Mutating a minibinder against a PaaI family thioesterase

Target, the Candidatus Thiosymbion oneisti thioesterase (possibly one domain of it): MSGEHSALSPIARCLRPPPPDAGVVVGGIYRYGDGVRADFLAPHEYQGHPGIVHGGVSAMLLDEVMGYAVVANQATHAITQRLRITYISPVPTGENHYLQAQLESFEGDFGVVLGNIFNQEGELLVTATGLFRLENDIAANFALRDSQTGIQPTPESRD

Starting 81-residue binder: MSEQEMLTEAFGFVPLPFDPVMEEYRESVEREEGPDGPTTTLSAEAVYRNADDPSIRRTLAVDVTLDDAGTIMDIEIERLN

Predicted structure:
């Protein structure tokens, strides 16, 4: 790839998130209903258009939380095979949002997962579906297992 | 930050350790009439190898759909291998 794609590099802009910061998710990923939930607040440095969370950042958050929905009670990890994201409304930076994900079904060796980003009013802003391959070989996933086993119980102080 | 480094960071939601070096890249543009007017789909396919182990290769396919104002409506990312 060259930096000479100025006219047609919308793909590069979509895949060009700001530097990652581990602190975007507030309070970790936790069980919620039949799936998992994560609360997040993206600082302005994660913006794409001014004041709006970059689409690539939303995609990374959805992928991570949706993976946890697959492996919620297993000492395994999930590998993303396909992720489709539909951007319904902007996600403002500097505001609290929440992300919910749940495993819907299996399609062969893949878990079919739904993930959604909501604002604090419960309005759907971004929706995603994905296919996640389960990896049960402990030797193959030992480097990632701790990050995917960090699902927390539902906090009592949250709705 | 280079385009390759940004793709590496965006690709970082892949759960395995990944240290990619882009070997191949193709893109195309397709215009379509949609339910709410014309849309443009930008498609790319990239082949990455692991910097430390050249036998590890991944192919990523990305489709980005834009409305006529250039706003992203949809992104599809697929790992082809």
């Amino acid at each position: 790839m060259s930096g000479e794609h100025s006219a047609l590099s919308p793909i590069a802009r979509c895949l060009r998130p700001p530097p990652p910061d581990a602190g975007v998710v507030v309070g970790g990923i936790y069980r919620y209903g039949d799936g998992v939930r994560a609360d997040f607040l993206a600082p302005h440095e994660y913006q794409g258009h001014p004041g709006i969370v970059h689409g690539g950042v939303s995609a990374m958050l959805l992928d991570e939380v949706m993976g946890y929905a697959v492996v919620a009670n297993q000492a395994t990890h999930a590998i993303t095979q396909r992720l489709r994201i539909t951007y319904i409304s902007p996600v403002p930076t500097g505001e609290n949002h929440y992300l919910q994900a749940q495993l819907e079904s299996f399609e062969g060796d893949f878990g079919v997962v739904l993930g959604n980003i909501f604002n604090q009013e419960g309005e759907l802003l971004v929706t995603a579906t994905g296919l996640f391959r389960l990896e049960n070989d402990i030797a193959a996933n030992f480097a990632l297992r701790d990050s995917q086993t960090g699902i927390q119980p539902t906090p009592e102080s949250r709705d | 930050m280079s385009e390759q480094e940004m793709l590496t960071e965006a690709f970082g939601f892949v759960p395995l350790p990944f240290d990619p070096v882009m070997e191949e890249y193709r893109e195309s543009v397709e215009r379509e009439e949609g339910p709410d007017g014309p849309t443009t789909t930008l498609s790319a396919e990239a082949v990455y190898r692991n910097a430390d182990d050249p036998s590890i290769r991944r192919t990523l396919a990305v489709d980005v759909t834009l409305d006529d104002a250039g706003t992203i409506m949809d992104i599809e990312i697929e790992r082809l291998n």

The site combined a strand edge with neighbouring helices and loops. The binder's fourth strand formed backbone hydrogen bonds with target Gln81, Leu83, Ile85 and Tyr87, while its first helix and sheet rested against target Pro10, Ile11, Cys14, Leu15 and Arg16. All structures and binding outcomes here came from computational prediction, and none was measured.

Each design was compared with the parent sequence, meaning the best so far. Mutations were always in the binder, and target residues are labelled as such.

Design 1. With aspartate in place of Ser43 and leucine in place of both Ile75 and Ile77, predicted affinity was seemingly unchanged. The leucines kept the strand pairing and packed on target Ile85 and Leu83, but the pose shifted and position 75 left target Cys14 and Tyr87. Gains may have offset losses, and the parent stayed.

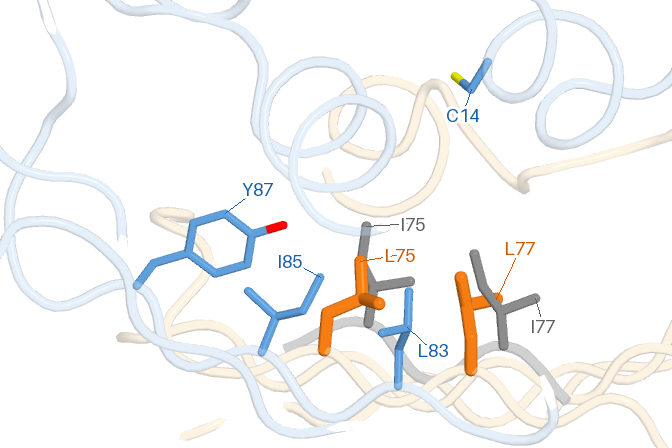
Leucines in place of Ile75 and Ile77 near target Cys14, Leu83, Ile85 and Tyr87, with old side chains gray, new ones orange and target residues blue. Only one of the repeated predictions is pictured each time, with dashes for its possible hydrogen bonds; the text follows the consensus of the predictions, so the two can differ.

Design 2. When glutamine was introduced in place of Glu9, modelled binding held steady. The glutamate had only grazed target Pro17 and Pro18, and glutamine found no lasting partner, so the charge probably mattered little. It was not kept.

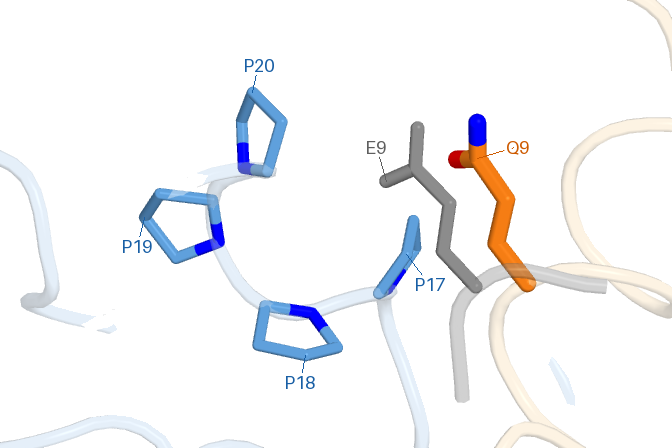
Glutamine in place of Glu9, with target Pro17 to Pro20.

Design 3. After putting glutamine in place of Leu16, arginine in place of Leu42 and valine in place of Ile75, expected affinity was about the same. Position 42 lost target Pro10 and Ile11, while Val75 retained the backbone bond and its packing on target Tyr87. Position 16 made no steady contact either way. The parent was retained.

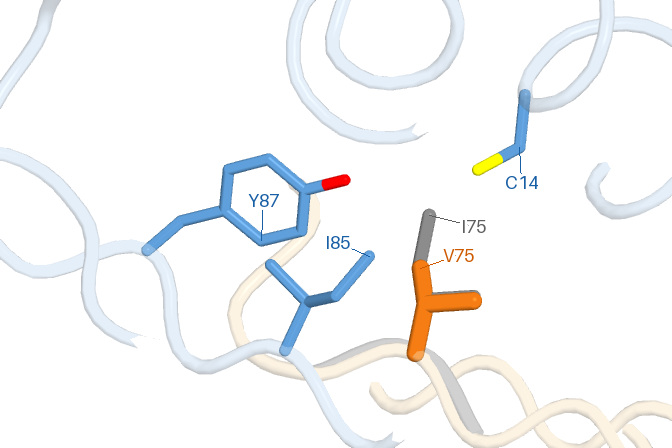
Valine in place of Ile75, with target Cys14, Ile85 and Tyr87.

Design 4. The variant with histidine in place of Val14 appeared to have higher predicted affinity. Valine had lacked a steady partner, whereas the longer, polar histidine reached target Thr80. The shifted pose also brought binder Ile75 against target Leu15. Either contact may have helped, and this became the parent sequence.

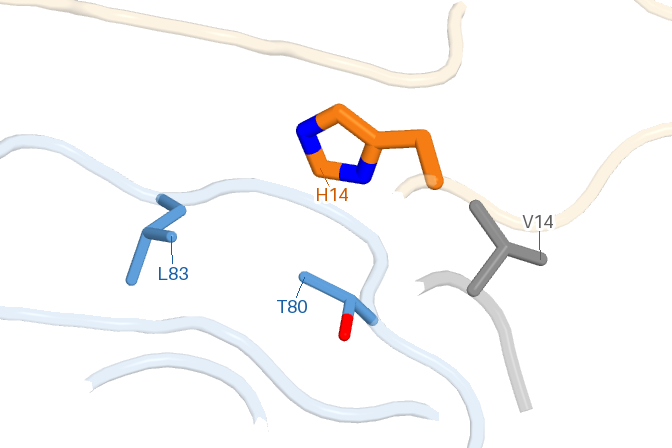
Histidine in place of Val14, with target Thr80 and Leu83.

Design 5. When glutamine went in place of Val64, predicted binding declined sharply, and no reliable pose emerged. Valine had packed on target Ile11 and Cys14, a nonpolar patch where an amide would probably lack hydrogen-bond partners. The mutation was dropped.

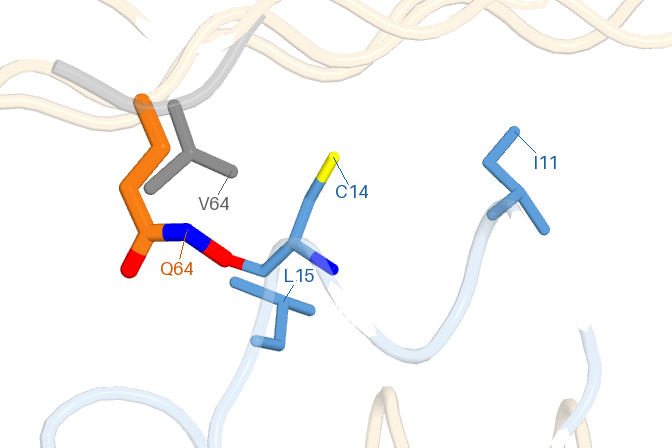
Glutamine in place of Val64, with target Ile11, Cys14 and Leu15.

Design 6. After placing phenylalanine in place of Pro15, glycine in place of Ala46, and aspartate in place of both Ala69 and Glu76, computed affinity was higher. Phe15 packed on target Thr80, which proline had only brushed, and Asp76 added a salt bridge to target Arg82. Gly46 made no steady contact, and Asp69 grazed target His49. No mutation could be credited alone, and all were carried forward.

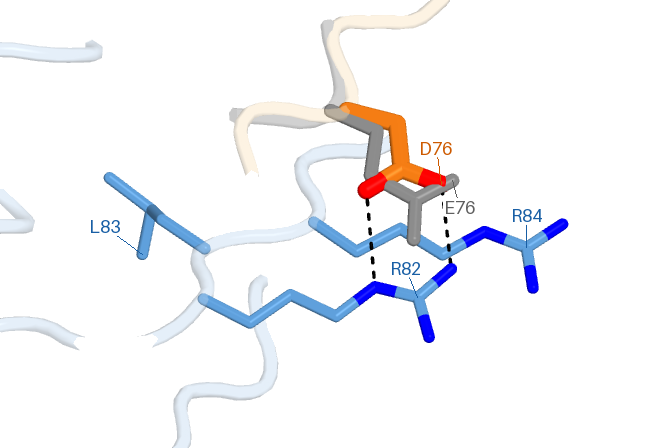
Aspartate in place of Glu76, with target Arg82, Leu83 and Arg84.

Design 7. With glycine in place of Ala44, glutamine in place of Ile56, valine in place of Leu66 and alanine in place of Gly70, predicted affinity was seemingly lower. The smaller Gly44 and Val66 drew back from target Ile11 and Cys14, and binder Val64 also lost target Ile11. Thinner nonpolar packing was a plausible cause, and the set was discarded.

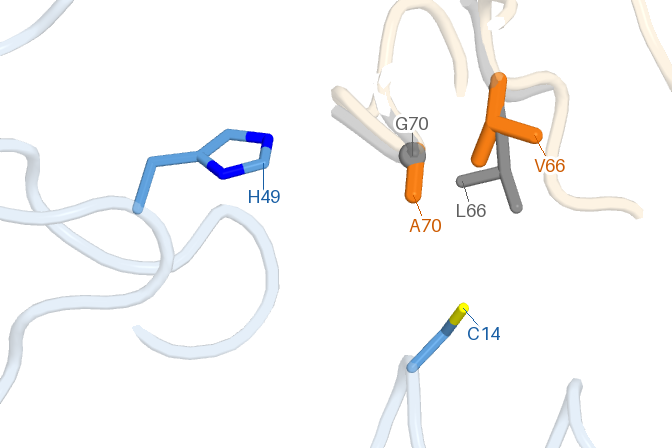
Alanine in place of Gly70 and valine in place of Leu66, with target Cys14 and His49.

Design 8. When arginine was introduced in place of Ile75, modelled binding fell steeply, leaving no dependable pose. Isoleucine had packed on target Tyr87 from within the paired strand. Since leucine and valine had been tolerated, a long, charged side chain probably suited this nonpolar spot poorly. Isoleucine stayed.

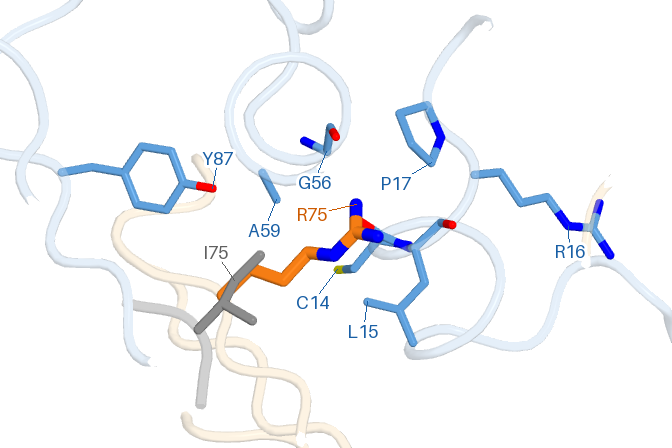
Arginine in place of Ile75, overlaid on the earlier pose, with target residues including Cys14, Leu15, Ala59 and Tyr87.

Design 9. After putting phenylalanine in place of Gln4, alanine in place of Gly12 and glutamate in place of Arg26, predicted affinity was much higher. Only Phe4 gained a steady contact itself, covering the nonpolar target Leu15. The pose also shifted: binder Phe11 moved from target Leu15 to target Gly56, and binder His14 hydrogen-bonded to the backbone of target Met60. Alanine might have steadied the helix, but the effects could not be separated. This became the parent sequence.

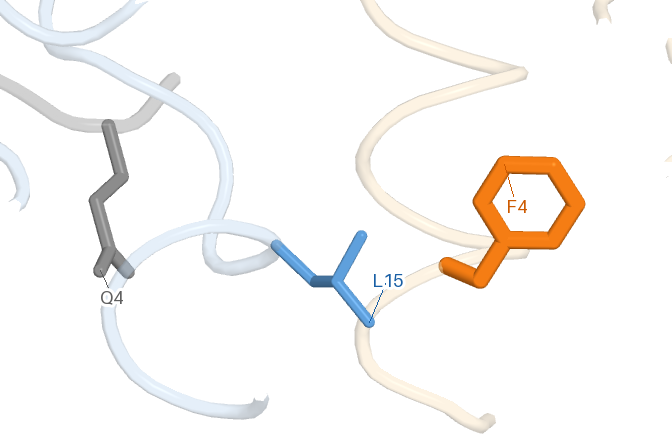
Phenylalanine in place of Gln4 beside target Leu15, with the old binder overlaid on the new pose.

Design 10. The variant with lysine in place of His14 seemed to match the parent's computed affinity. Histidine had hydrogen-bonded to target Asp63 and the Met60 backbone. Lysine still packed on target Met60 and formed salt bridges with target Asp63 and Glu64, apparently an even trade against this acidic patch. Histidine was retained.

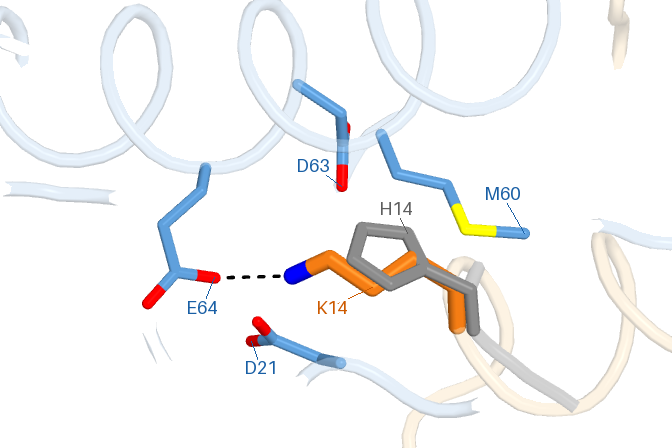
Lysine in place of His14, with target Asp21, Met60, Asp63 and Glu64.

Design 11. When glutamine went in place of both Leu7 and Glu78, asparagine in place of His14 and phenylalanine in place of Ile77, predicted binding declined greatly. Asn14 lacked histidine's hydrogen bonds, and Gln78 lost the salt bridge to target Arg82. Gln7 and Phe77 added contacts, but these apparently could not make up for the losses. None was kept.

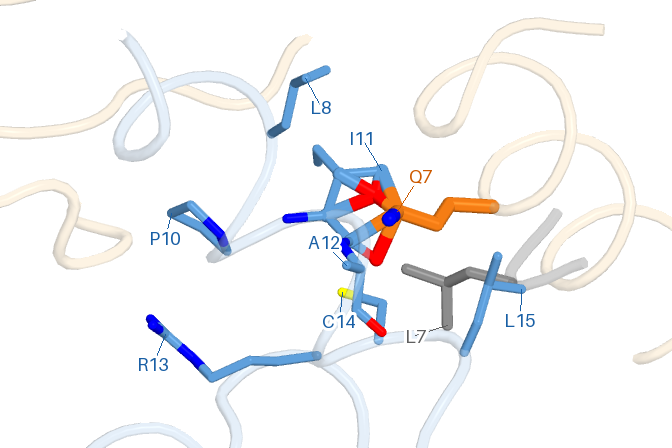
Glutamine in place of Leu7, with target residues including Ile11, Ala12 and Leu15.

Design 12. After putting histidine in place of Glu3, glutamine in place of both Phe11 and Arg79, and methionine in place of Asp69, expected affinity was lower. Gln11 only skimmed target Gly56, Ala59 and Met60, where the aromatic ring had packed. That loss may have outweighed a new hydrogen bond from His3 to the backbone of target Ala12 and the removal of a positive charge near target Arg133. The parent stayed.

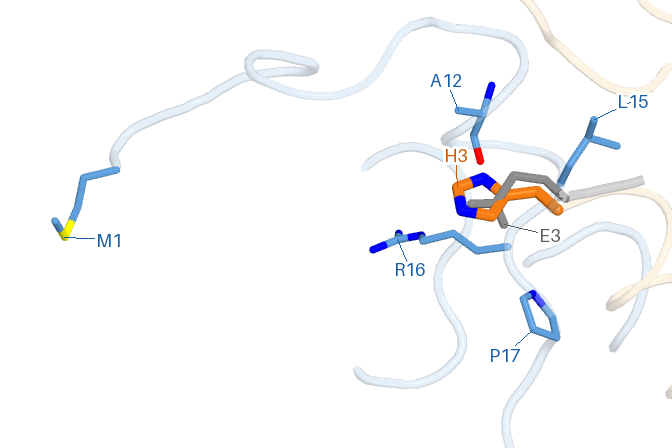
Histidine in place of Glu3, with target Met1, Ala12, Leu15, Arg16 and Pro17.

Design 13. With isoleucine in place of Phe4 and methionine in place of Leu7, Phe15 and Ile75, predicted affinity was seemingly unchanged. Positions 4 and 7 left target Leu15, but Met7 found target Ile11 and His54. Met15 held on to target Thr80, and Met75 to target Ile85 and Tyr87. The shifted pose apparently offered comparable packing, though the design was not adopted.

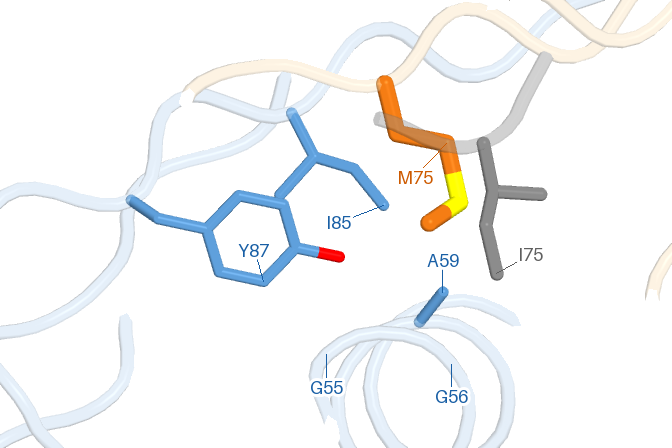
Methionine in place of Ile75, with target Gly55, Gly56, Ala59, Ile85 and Tyr87.

Design 14. When alanine was introduced in place of Phe4, valine in place of His14 and isoleucine in place of Leu66, modelled binding dropped sharply. All three positions lost their partners (target Leu15, Met60 and Asp63, and Ile11, respectively), and the binder adopted a different pose. Losing these anchors together was the likely cause, and the design was set aside.

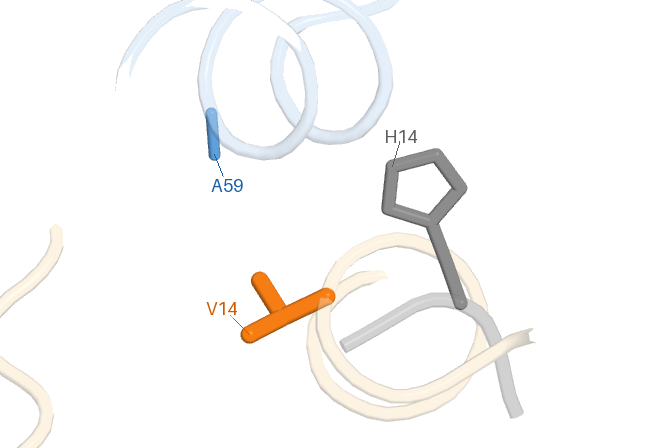
Valine in place of His14 near target Ala59, with the old binder overlaid on the new pose.

Design 15. After putting asparagine in place of Glu3, isoleucine in place of Val64, lysine in place of Glu78 and tyrosine in place of Arg79, computed affinity was lower. Asn3 lost target Ala12, Leu15 and Arg16, and Lys78 turned a salt bridge with target Arg82 into a meeting of like charges. Either could have contributed, even though Tyr79 kept its strand pairing. The parent stood.

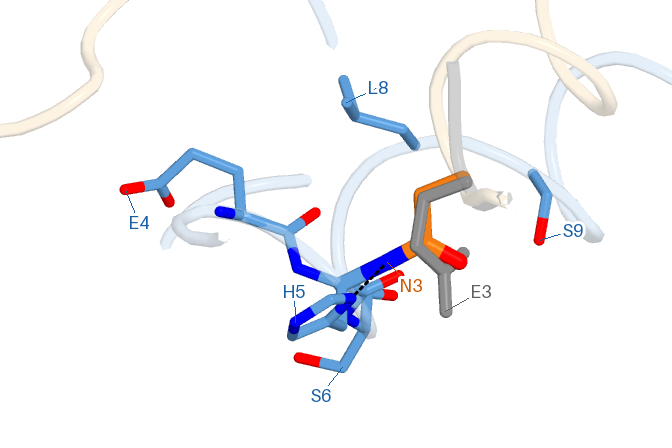
Asparagine in place of Glu3 near target Glu4, His5, Ser6, Leu8 and Ser9, with the old binder overlaid on the new pose.

Design 16. The variant with tyrosine in place of Phe11 appeared to have lower predicted affinity. The ring still met target Gly56 and Met60 but lost target Ala59. The added hydroxyl gained no hydrogen bond to the target and probably fitted this nonpolar surface poorly. Phenylalanine was kept.

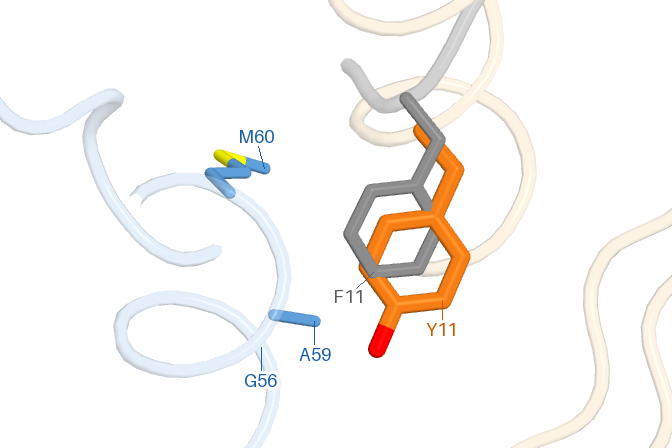
Tyrosine in place of Phe11, with target Gly56, Ala59 and Met60.

Design 17. When tryptophan went in place of Asp69, modelled binding held steady. Both residues only brushed target Pro10 and His49, so this loop position probably lay too far out for bulk to help. The parent was unchanged.

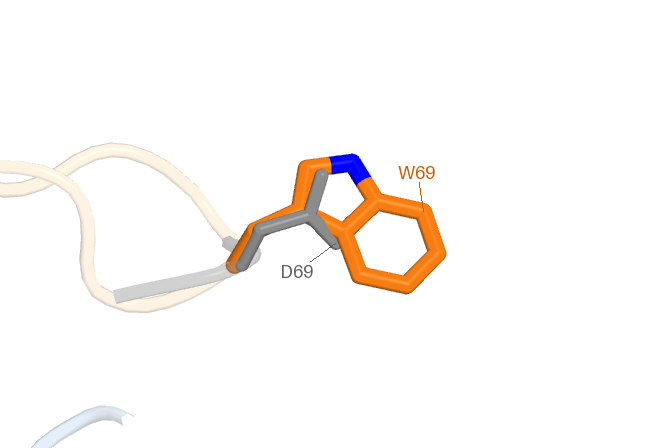
Tryptophan in place of Asp69, with no target residue near enough to show.

Design 18. After putting alanine in place of Val29 and glutamate in place of both Asp69 and Asp76, predicted affinity was about the same. Glu76 still packed on target Arg84 but lost the salt bridge to target Arg82, suggesting that this bridge was dispensable. The other positions remained peripheral, and nothing was carried forward.

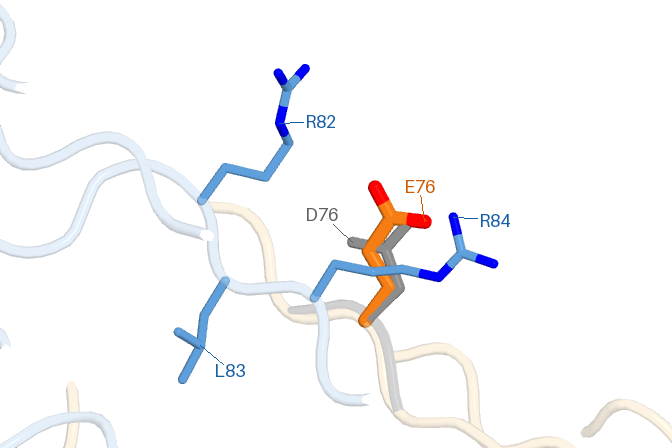
Glutamate in place of Asp76, with target Arg82, Leu83 and Arg84.

Design 19. With threonine in place of Glu30, computed affinity was seemingly the same. Neither residue, on the binder's first strand, made steady contact with the target. Binder Leu66 slipped off target Ile11 at no evident cost, and the parent stayed.

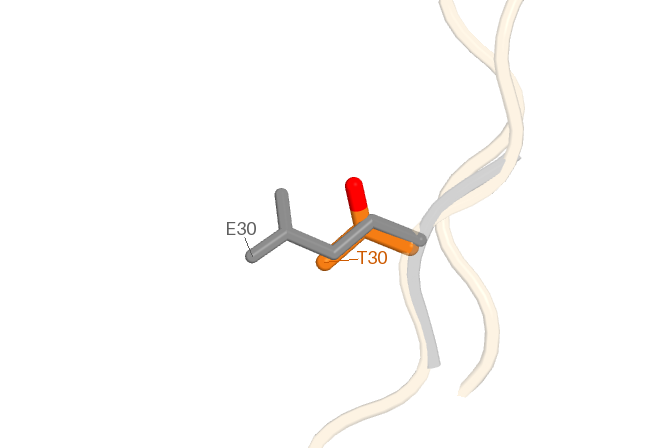
Threonine in place of Glu30, with no target residue near enough to show.

The best overall was design 9, which also carried the mutations from designs 4 and 6. It had a confidently modelled interface and was predicted to bind far better than the start.

Final binder: MSEFEMLTEAFAFHFLPFDPVMEEYEESVEREEGPDGPTTTLSAEGVYRNADDPSIRRTLAVDVTLDDDGTIMDIDIERLN

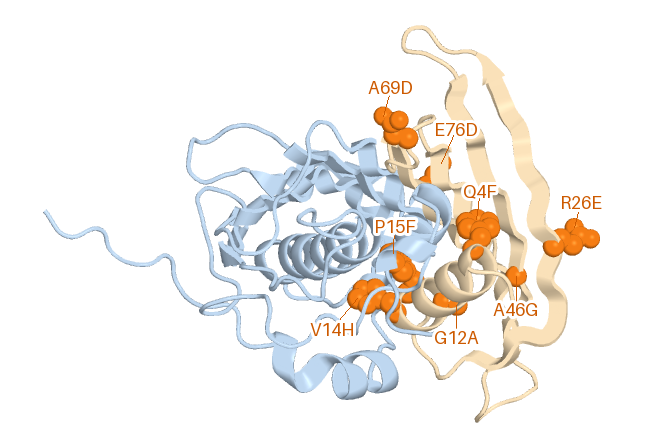
The final complex, with the target pale blue, the binder pale orange and side chains that differ from the start as orange spheres.

For this target, the predictions favored a binder strand, residues 73 to 79, paired with the target's edge from Gln81 to Tyr87. Binder position 75 suited a nonpolar side chain: isoleucine, leucine, valine and methionine all appeared in designs that held up, whereas arginine was strongly disfavored. An acid at binder position 78 complemented target Arg82, although it was only tested alongside other mutations.

On the binder's helix, the predictions favored histidine or lysine at position 14, facing target Met60 and Asp63, and phenylalanine at position 11, over target Gly56, Ala59 and Met60. Phe4 and Leu7 covered target Leu15 and Phe15 packed on target Thr80, though other sizeable nonpolar residues could stand in as a group. The changes to avoid were polar groups at binder positions 11 and 64, charge at 75, and probably short side chains at 14 or thinner packing against target Ile11 and Cys14. Binder positions 9, 30 and 69 made little predicted difference.